Biochemist: The target is an archaeal four-helix bundle protein: MQDFKKLKVWQESRELVKEIYKITEKFPMNEQYGITSQMRRAVTSISANIAEGCGKATQKEFRRFLVIANGSNKEVENFLIISNDLGYVNGVQLGEISQRYEKIGKMLTSLIKKLR

The starting binder is a nanobody, numbered sequentially along its chain: QVQLVESGGGLVQAGGSLRLSCAASRSISNPFSDGWYRQAPGKQRELVADINRRGIIKYADSVKGRFTIARDNAKNTAYLQMNSLKPEDTAVYYCNALVRLGRIQNLWGQGTQVTVSS

The two are predicted to dock like this:
Amino acid sequence: MQDFKKLKVWQESRELVKEIYKITEKFPMNEQYGITSQMRRAVTSISANIAEGCGKATQKEFRRFLVIANGSNKEVENFLIISNDLGYVNGVQLGEISQRYEKIGKMLTSLIKKLR
Amino acid sequence: QVQLVESGGGLVQAGGSLRLSCAASRSISNPFSDGWYRQAPGKQRELVADINRRGIIKYADSVKGRFTIARDNAKNTAYLQMNSLKPEDTAVYYCNALVRLGRIQNLWGQGTQVTVSS
Repeated sequence: MQDFKKLKVWQESRELVKEIYKITEKFPMNEQYGITSQMRRAVTSISANIAEGCGKATQKEFRRFLVIANGSNKEVENFLIISNDLGYVNGVQLGEISQRYEKIGKMLTSLIKKLR
Repeated sequence: QVQLVESGGGLVQAGGSLRLSCAASRSISNPFSDGWYRQAPGKQRELVADINRRGIIKYADSVKGRFTIARDNAKNTAYLQMNSLKPEDTAVYYCNALVRLGRIQNLWGQGTQVTVSS
């Protein structure tokens, strides 16, 4: 539990970061400080909060950081759906990435429930 | 248990036209997008056209101005009108829909062959 690199949810969040950075490379330049920036902040917050939670002394604090990570995972879902609405992300791209953030969400929810 | 079924493929001479249809076996309310992809032998599947639920359309550069995507929501059917066909357009064409069926997922048809002869 204390080594975040061994957590599957962290490993999946690492892959989601790579996917988001790749897909946002093609967003219009006028989004550089708009949705591109917001998506990259949100997705990196998932892995960062999982890792930070693993460094805490108590399971209560670990759980608190996992809740924050789960919120960031929902932000990523929100921004991807909006990006599809705006035409920056097509349906296949959204569908493929959604498999990963939904898997992360299920893992976080399960782990949070176990740490109550 | 929703299936996408393509129709309208076939053999056509260069400069000709075809209209592909993609029908869902059951009603799909509020799909995120509908699209067409194609795959020629030995090549990777590539985007041809995509239309999202807001009506924003994207075309591959190679088909822009020649192909038109449309959706008929009443019939749960997406169409690809292909005009000024070239031999390079020869491929298996697949329709795609992004839907929520418990989760967000892509549905794919089985493909229809389009062959453009010189």

How does it sit on the target?

Structural biologist: It has no reliably placed binding position. All the structures and outcomes here are computed, with no experiment to confirm them.

Biochemist: Where does a CDR3 mutant with Leu98 to Asp, Ile104 to Met and Asn106 to Ser stand against the start?

Structural biologist: Behind it, by prediction. Neither design docks convincingly, so contacts cannot say why.

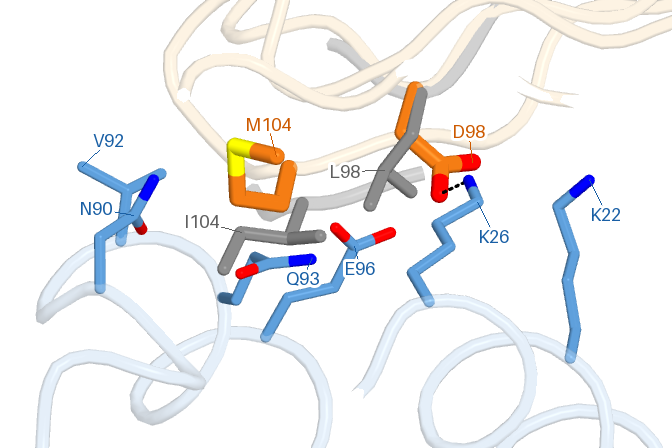
Ile104 to Met and Leu98 to Asp near target Asn90, Val92 and Glu96, with the old binder overlaid on the new pose, old side chains gray, new ones orange and target residues blue. Dashes in these pictures mark polar contacts in a single prediction; a bond that most other predictions lack is treated as absent in the text.

Biochemist: Should I expect Asn52 to His with Arg53 to Asn, in CDR2, to boost binding?

Structural biologist: No, expect a decline. The pose remains uncertain and offers no explanation, so we keep the start.

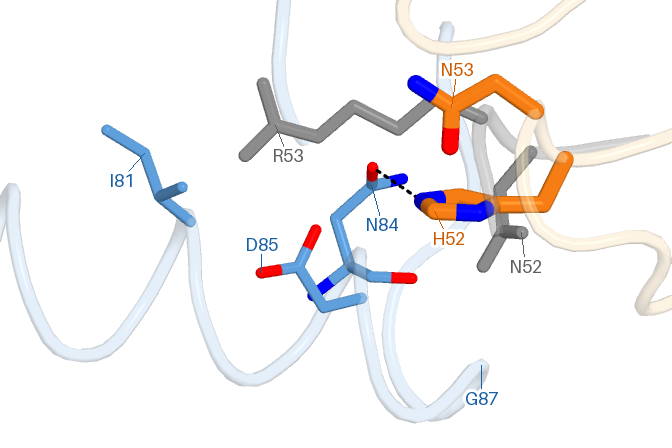
Asn52 to His and Arg53 to Asn, with target Ile81, Asn84, Asp85 and Gly87.

Biochemist: Would Phe32 to Gly in CDR1, with Arg53 to Gly and Lys58 to Asn in CDR2, mature affinity?

Structural biologist: Yes, the prediction improves, making this the best design so far. The nanobody now settles on the target, yet none of the new residues makes a stable contact. Shedding bulk or positive charge may help, but no single substitution can take the credit.

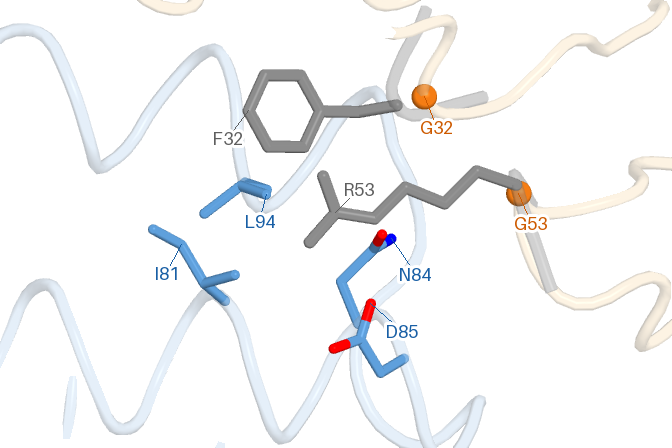
Phe32 to Gly and Arg53 to Gly, with target Ile81, Asn84, Asp85 and Leu94.

Biochemist: What is the effect of Ser33 to Asn, in CDR1?

Structural biologist: Positive, as modelled, so it is carried forward. Serine already hydrogen-bonds to target Asn84. Asparagine keeps that bond and also rests against target Gly91, while binder Asn106 gains contact with target Val92. The longer side chain probably fills the room that glycine leaves on the helix surface.

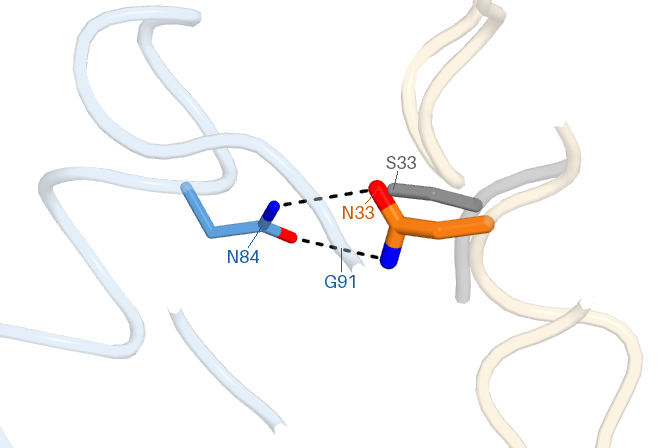
Ser33 to Asn, with target Asn84 and Gly91.

Biochemist: Is the Asp50 to Leu mutant, in CDR2, a weaker or stronger partner?

Structural biologist: Weaker, the prediction suggests. Aspartate only grazes Asn90 in the target's loop, whereas leucine lies against it. The added contact does not pay, perhaps because a greasy side chain suits this polar neighbour poorly.

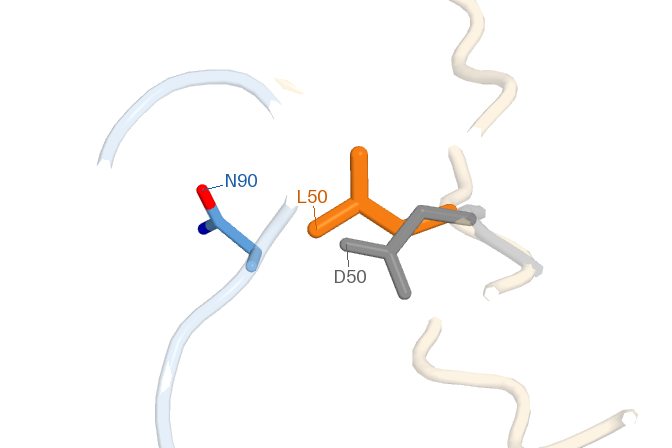
Asp50 to Leu, with target Asn90.

Biochemist: How would you rate Asn33 to Ser, Arg54 to Tyr in CDR2 and Ile104 to Leu together?

Structural biologist: Negative for predicted affinity. Serine gives up target Gly91, tyrosine replaces arginine against target Asp85, and leucine holds target Leu94 but loses Ser98. Undoing the helpful asparagine is a likely cost, though the others may contribute.

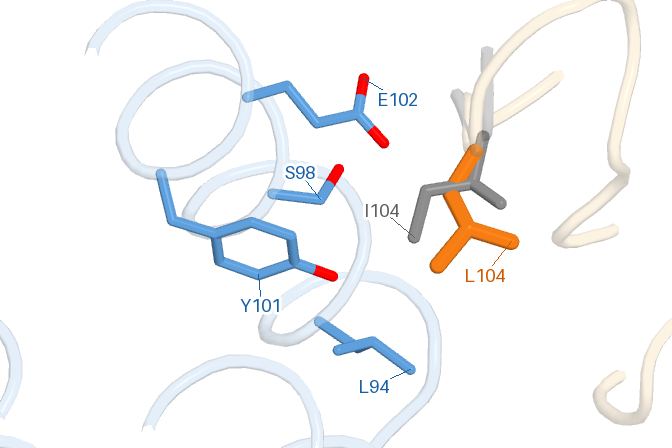
Ile104 to Leu, with target Leu94, Ser98, Tyr101 and Glu102.

Biochemist: Where does Arg103 to Ser, in CDR3, stand against the best design so far?

Structural biologist: About level in the predictions, and it is not kept. Arginine merely brushes target Gln99 and Glu102, and serine brushes only Glu102. With no salt bridge to lose, the charge seems dispensable.

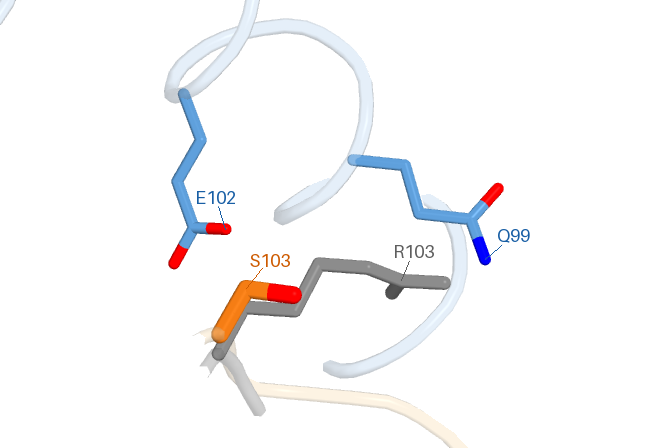
Arg103 to Ser, with target Gln99 and Glu102.

Biochemist: Should I expect a boost from Arg54 to Leu with Ile104 to Ser?

Structural biologist: No, expect a decline. Leucine still meets target Asp85, without a complementary charge. Serine trades packing on target Leu94 and Ser98 for hydrogen bonds with Gln99 and Glu102. Binder Ile56 leaves target Leu86, and binder Leu98 shifts from target Gly91 to Gly95. The new polar bonds may not repay the lost hydrophobic contact.

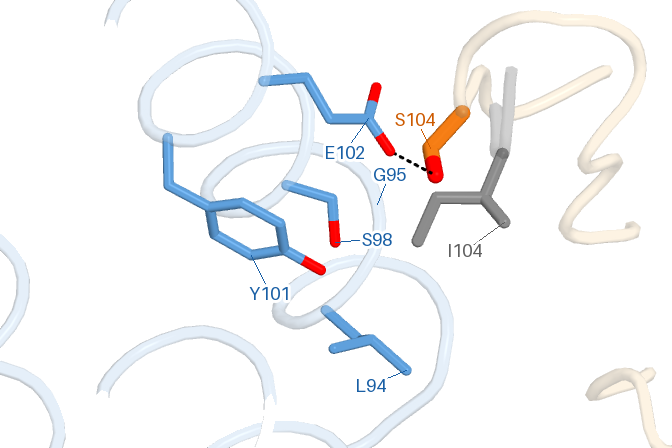
Ile104 to Ser, with target Leu94, Ser98 and Glu102.

Biochemist: Would Asp50 to Tyr with Ile104 to Pro be an affinity-maturing change?

Structural biologist: No, it sharply erodes predicted affinity, and the pose becomes unreliable. Tyrosine could crowd target Asn90, while proline could distort CDR3 where isoleucine met target Leu94 and Ser98. Either might be responsible.

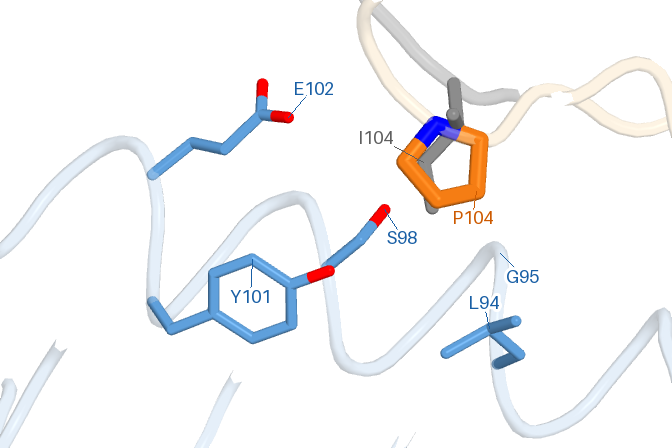
Ile104 to Pro, with target Leu94, Gly95 and Ser98.

Biochemist: What about Ser29 to Pro and Asn33 to Ser in CDR1, with Gly55 to Asp in CDR2?

Structural biologist: Negative, as computed. Positions 29 and 55 have no lasting target contact before or after. Ser33 again keeps target Asn84 but loses Gly91, a plausible cause, even though binder Ile104 gains contacts with target Ile81 and Glu102.

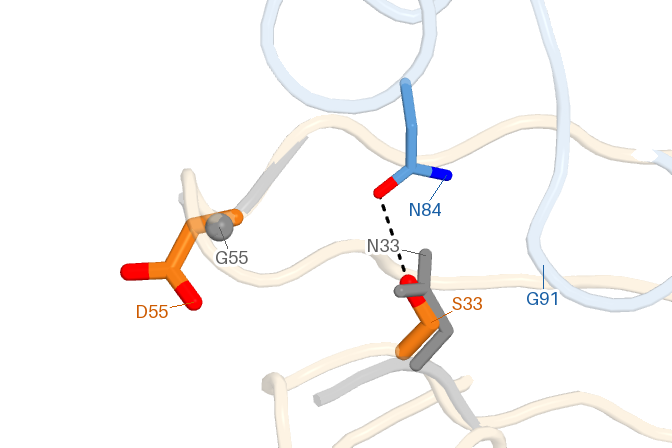
Asn33 to Ser and Gly55 to Asp, with target Asn84 and Gly91.

Biochemist: Do Asn33 to Ala, Arg54 to Tyr and Leu98 to Ala make a weaker or stronger partner?

Structural biologist: Much weaker, by prediction, with no dependable pose. Alanine cannot make Asn33's side-chain hydrogen bond to target Asn84, and Leu98's bulk against target Gly91 and Leu94 goes too, as does the charge beside target Asp85. I cannot separate those effects.

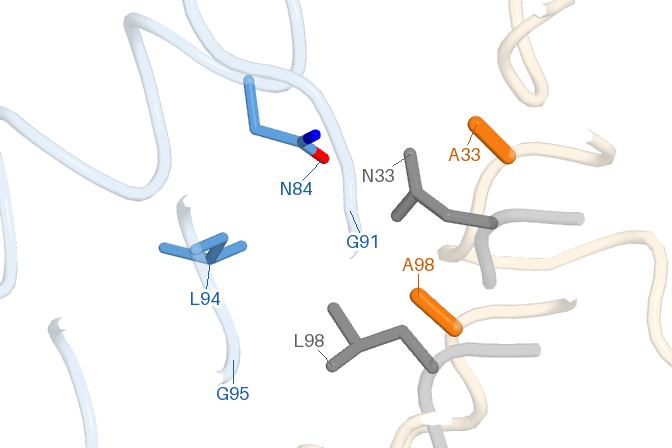
Leu98 to Ala and Asn33 to Ala, with target Asn84, Gly91 and Leu94.

Biochemist: How would you rate Ile104 to Asp with Asn106 to Asp?

Structural biologist: Strongly negative for modelled affinity, and the docking becomes uncertain. Ile104 lay against target Leu94 and Ser98, while Asn106 touched target Val92 and hydrogen-bonded to its backbone. Carboxylates are probably costly on this hydrophobic patch, especially near target Glu96 and Glu102.

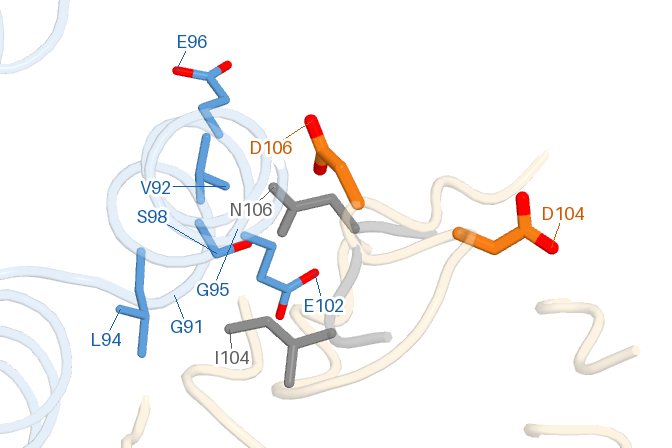
Asn106 to Asp and Ile104 to Asp, laid onto the earlier design's pose, with target Val92, Leu94, Glu96 and Glu102.

Biochemist: Where does the mutant with Gly32 to Phe, Leu98 to Ala and Arg103 to Ser stand?

Structural biologist: Ahead in the predictions, so all three enter the best design so far. The restored phenylalanine reaches target Leu94, which position 98 releases while staying on target Gly91. Ser103 now sits against target Glu102. Binder Asp50 packs against target Asn90 and bonds to the Gly91 backbone, and binder Asn58 bonds to the target's Gly87 backbone. Alanine may make room for the ring, though that pairing is not tested separately.

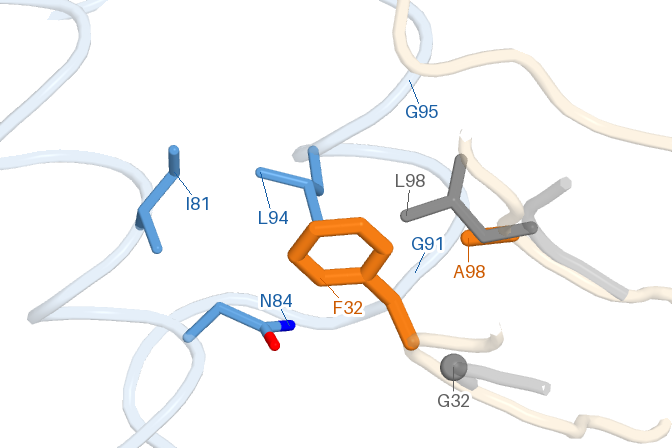
Leu98 to Ala and Gly32 to Phe, with target Ile81, Gly91 and Leu94.

Biochemist: Should I expect Asn33 to Asp, Asn52 to Glu and Ala98 to Ser to boost binding?

Structural biologist: No, expect a steep decline. Asp33 keeps its contacts and adds a bond to the target's Gly91 backbone, and Ser98 stays on Gly91. But Glu52 abandons asparagine's bonds to the backbone of target Asn84 and Asp85, moving to Gly87 and Asn90. Binder Asp50 loses its hold, and Ile56 leaves target Gly87. Despite gains elsewhere, replacing a hydrogen-bond donor with an acid plausibly upsets CDR2.

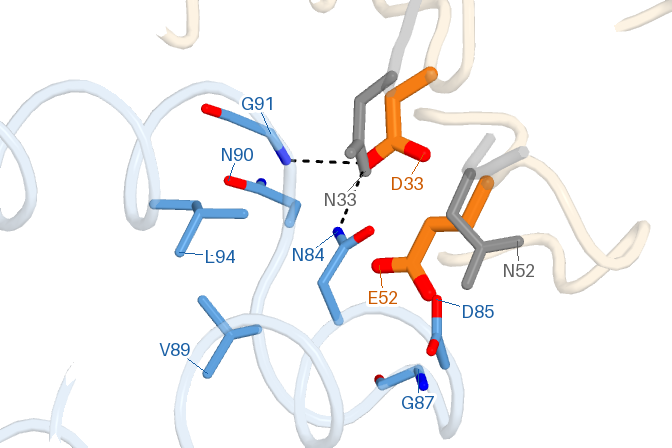
Asn33 to Asp and Asn52 to Glu, with target Asn84, Asp85, Gly87, Asn90 and Gly91.

Biochemist: Would Phe32 to Leu, Asn58 to Lys and Ser103 to Gly mature affinity?

Structural biologist: No, predicted affinity falls. Leucine scarcely reaches target Leu94, lysine loses the backbone bond to target Gly87, and glycine only skims target Glu102. Binder Ile104 also leaves target Ile81. A new bond from framework Tyr37 to target Asn90 apparently cannot offset this loosening.

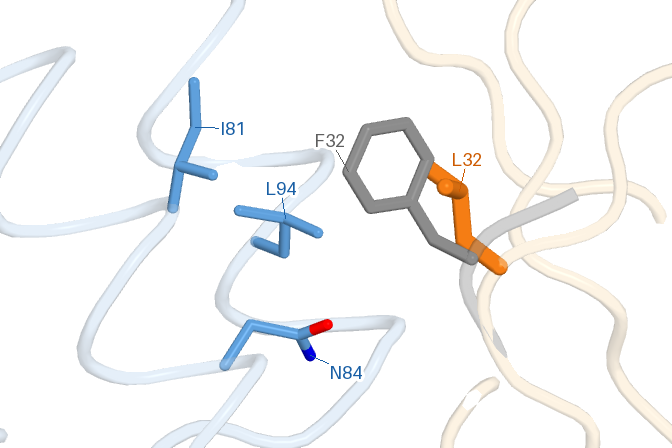
Phe32 to Leu, with target Ile81, Asn84 and Leu94.

Biochemist: What does Ile56 to Leu do in CDR2?

Structural biologist: Neutral, as modelled, so isoleucine stays. Leucine keeps target Leu86 but loses Gly87, and binder Asn58's bond to Gly87 disappears. Either hydrophobic shape seems adequate, and that bond appears inessential.

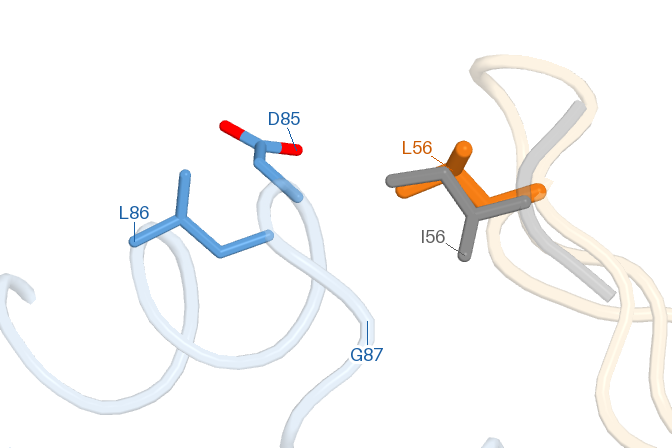
Ile56 to Leu, with target Asp85, Leu86 and Gly87.

Biochemist: Do Gly53 to Arg and Arg54 to Tyr make a weaker or stronger partner?

Structural biologist: Stronger, by prediction, and both are carried forward. Arg54 had been forming a salt bridge with target Asp85. Now Arg53 supplies it, where glycine made no stable contact, and Tyr54 lies against Asp85. Binder Arg100 in CDR3 also pairs with target Glu77. Tyr54 appeared in poorer mutants earlier, so it may depend on a neighbour supplying the charge, although those carried other substitutions.

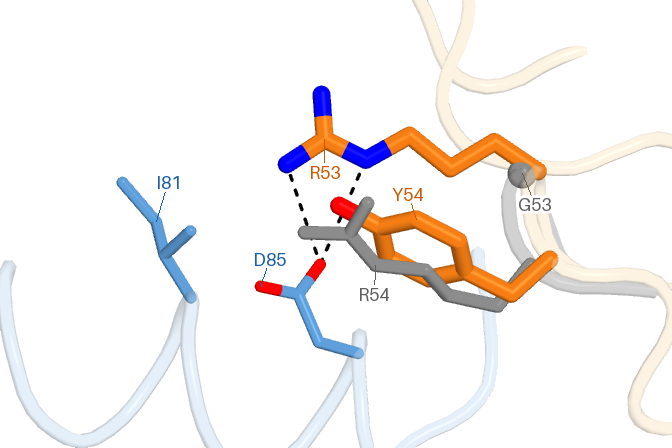
Arg54 to Tyr and Gly53 to Arg, with target Ile81 and Asp85.

Biochemist: How would you rate Pro31 to Val, in CDR1, with Gly55 to Asp?

Structural biologist: Most likely null for predicted affinity, so neither is kept. Neither position holds the target before or after. Binder Ile104 gains target Ser98, while the Arg100 bridge to target Glu77 is lost.

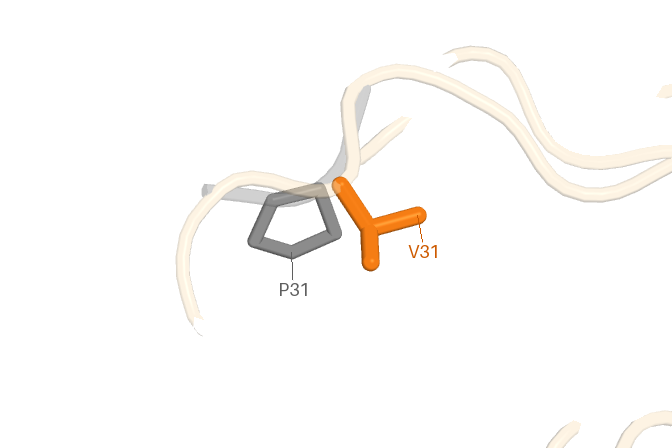
Pro31 to Val, with no target residue close enough to be drawn.

Biochemist: Which design is best overall?

Structural biologist: The mutant that adds Arg53 and Tyr54: QVQLVESGGGLVQAGGSLRLSCAASRSISNPFNDGWYRQAPGKQRELVADINRYGIINYADSVKGRFTIARDNAKNTAYLQMNSLKPEDTAVYYCNAAVRLGSIQNLWGQGTQVTVSS

It has a confidently modelled interface and is predicted to bind far better than the start. Its net substitutions are Ser33 to Asn, Arg54 to Tyr, Lys58 to Asn, Leu98 to Ala and Arg103 to Ser.

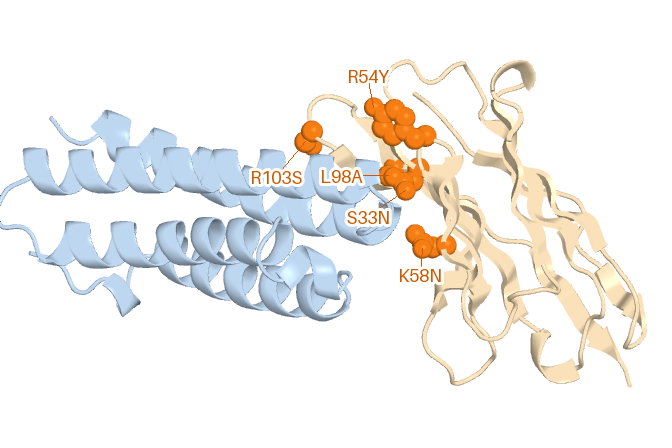
The final complex, with the target pale blue, the binder pale orange and side chains that differ from the start as orange spheres.

Biochemist: What does this target want from a binder?

Structural biologist: The predictions favor hydrophobic cover for target Ile81 and Leu94, from binder Phe32 and Ile104, alongside a small Ala98 over target Gly91. Binder Tyr37, Asn106 and Trp108 surround target Val92, and isoleucine or leucine at binder position 56 covers target Leu86.

They also favor compact polar side chains: binder Asn33 for target Asn84, the clearest single gain, and binder Asp50, Asn52 and Asn58 for the target backbone from Asn84 to Gly91. Binder Arg53, flanked by Tyr54, meets target Asp85, and binder Arg100 meets target Glu77, while position 103 needs no charge.

They disfavor bulky replacements for binder Asp50 and shrinking Asn33. On the less certain evidence of combined substitutions, avoid acids at binder positions 52, 104 and 106, and serine or proline at 104.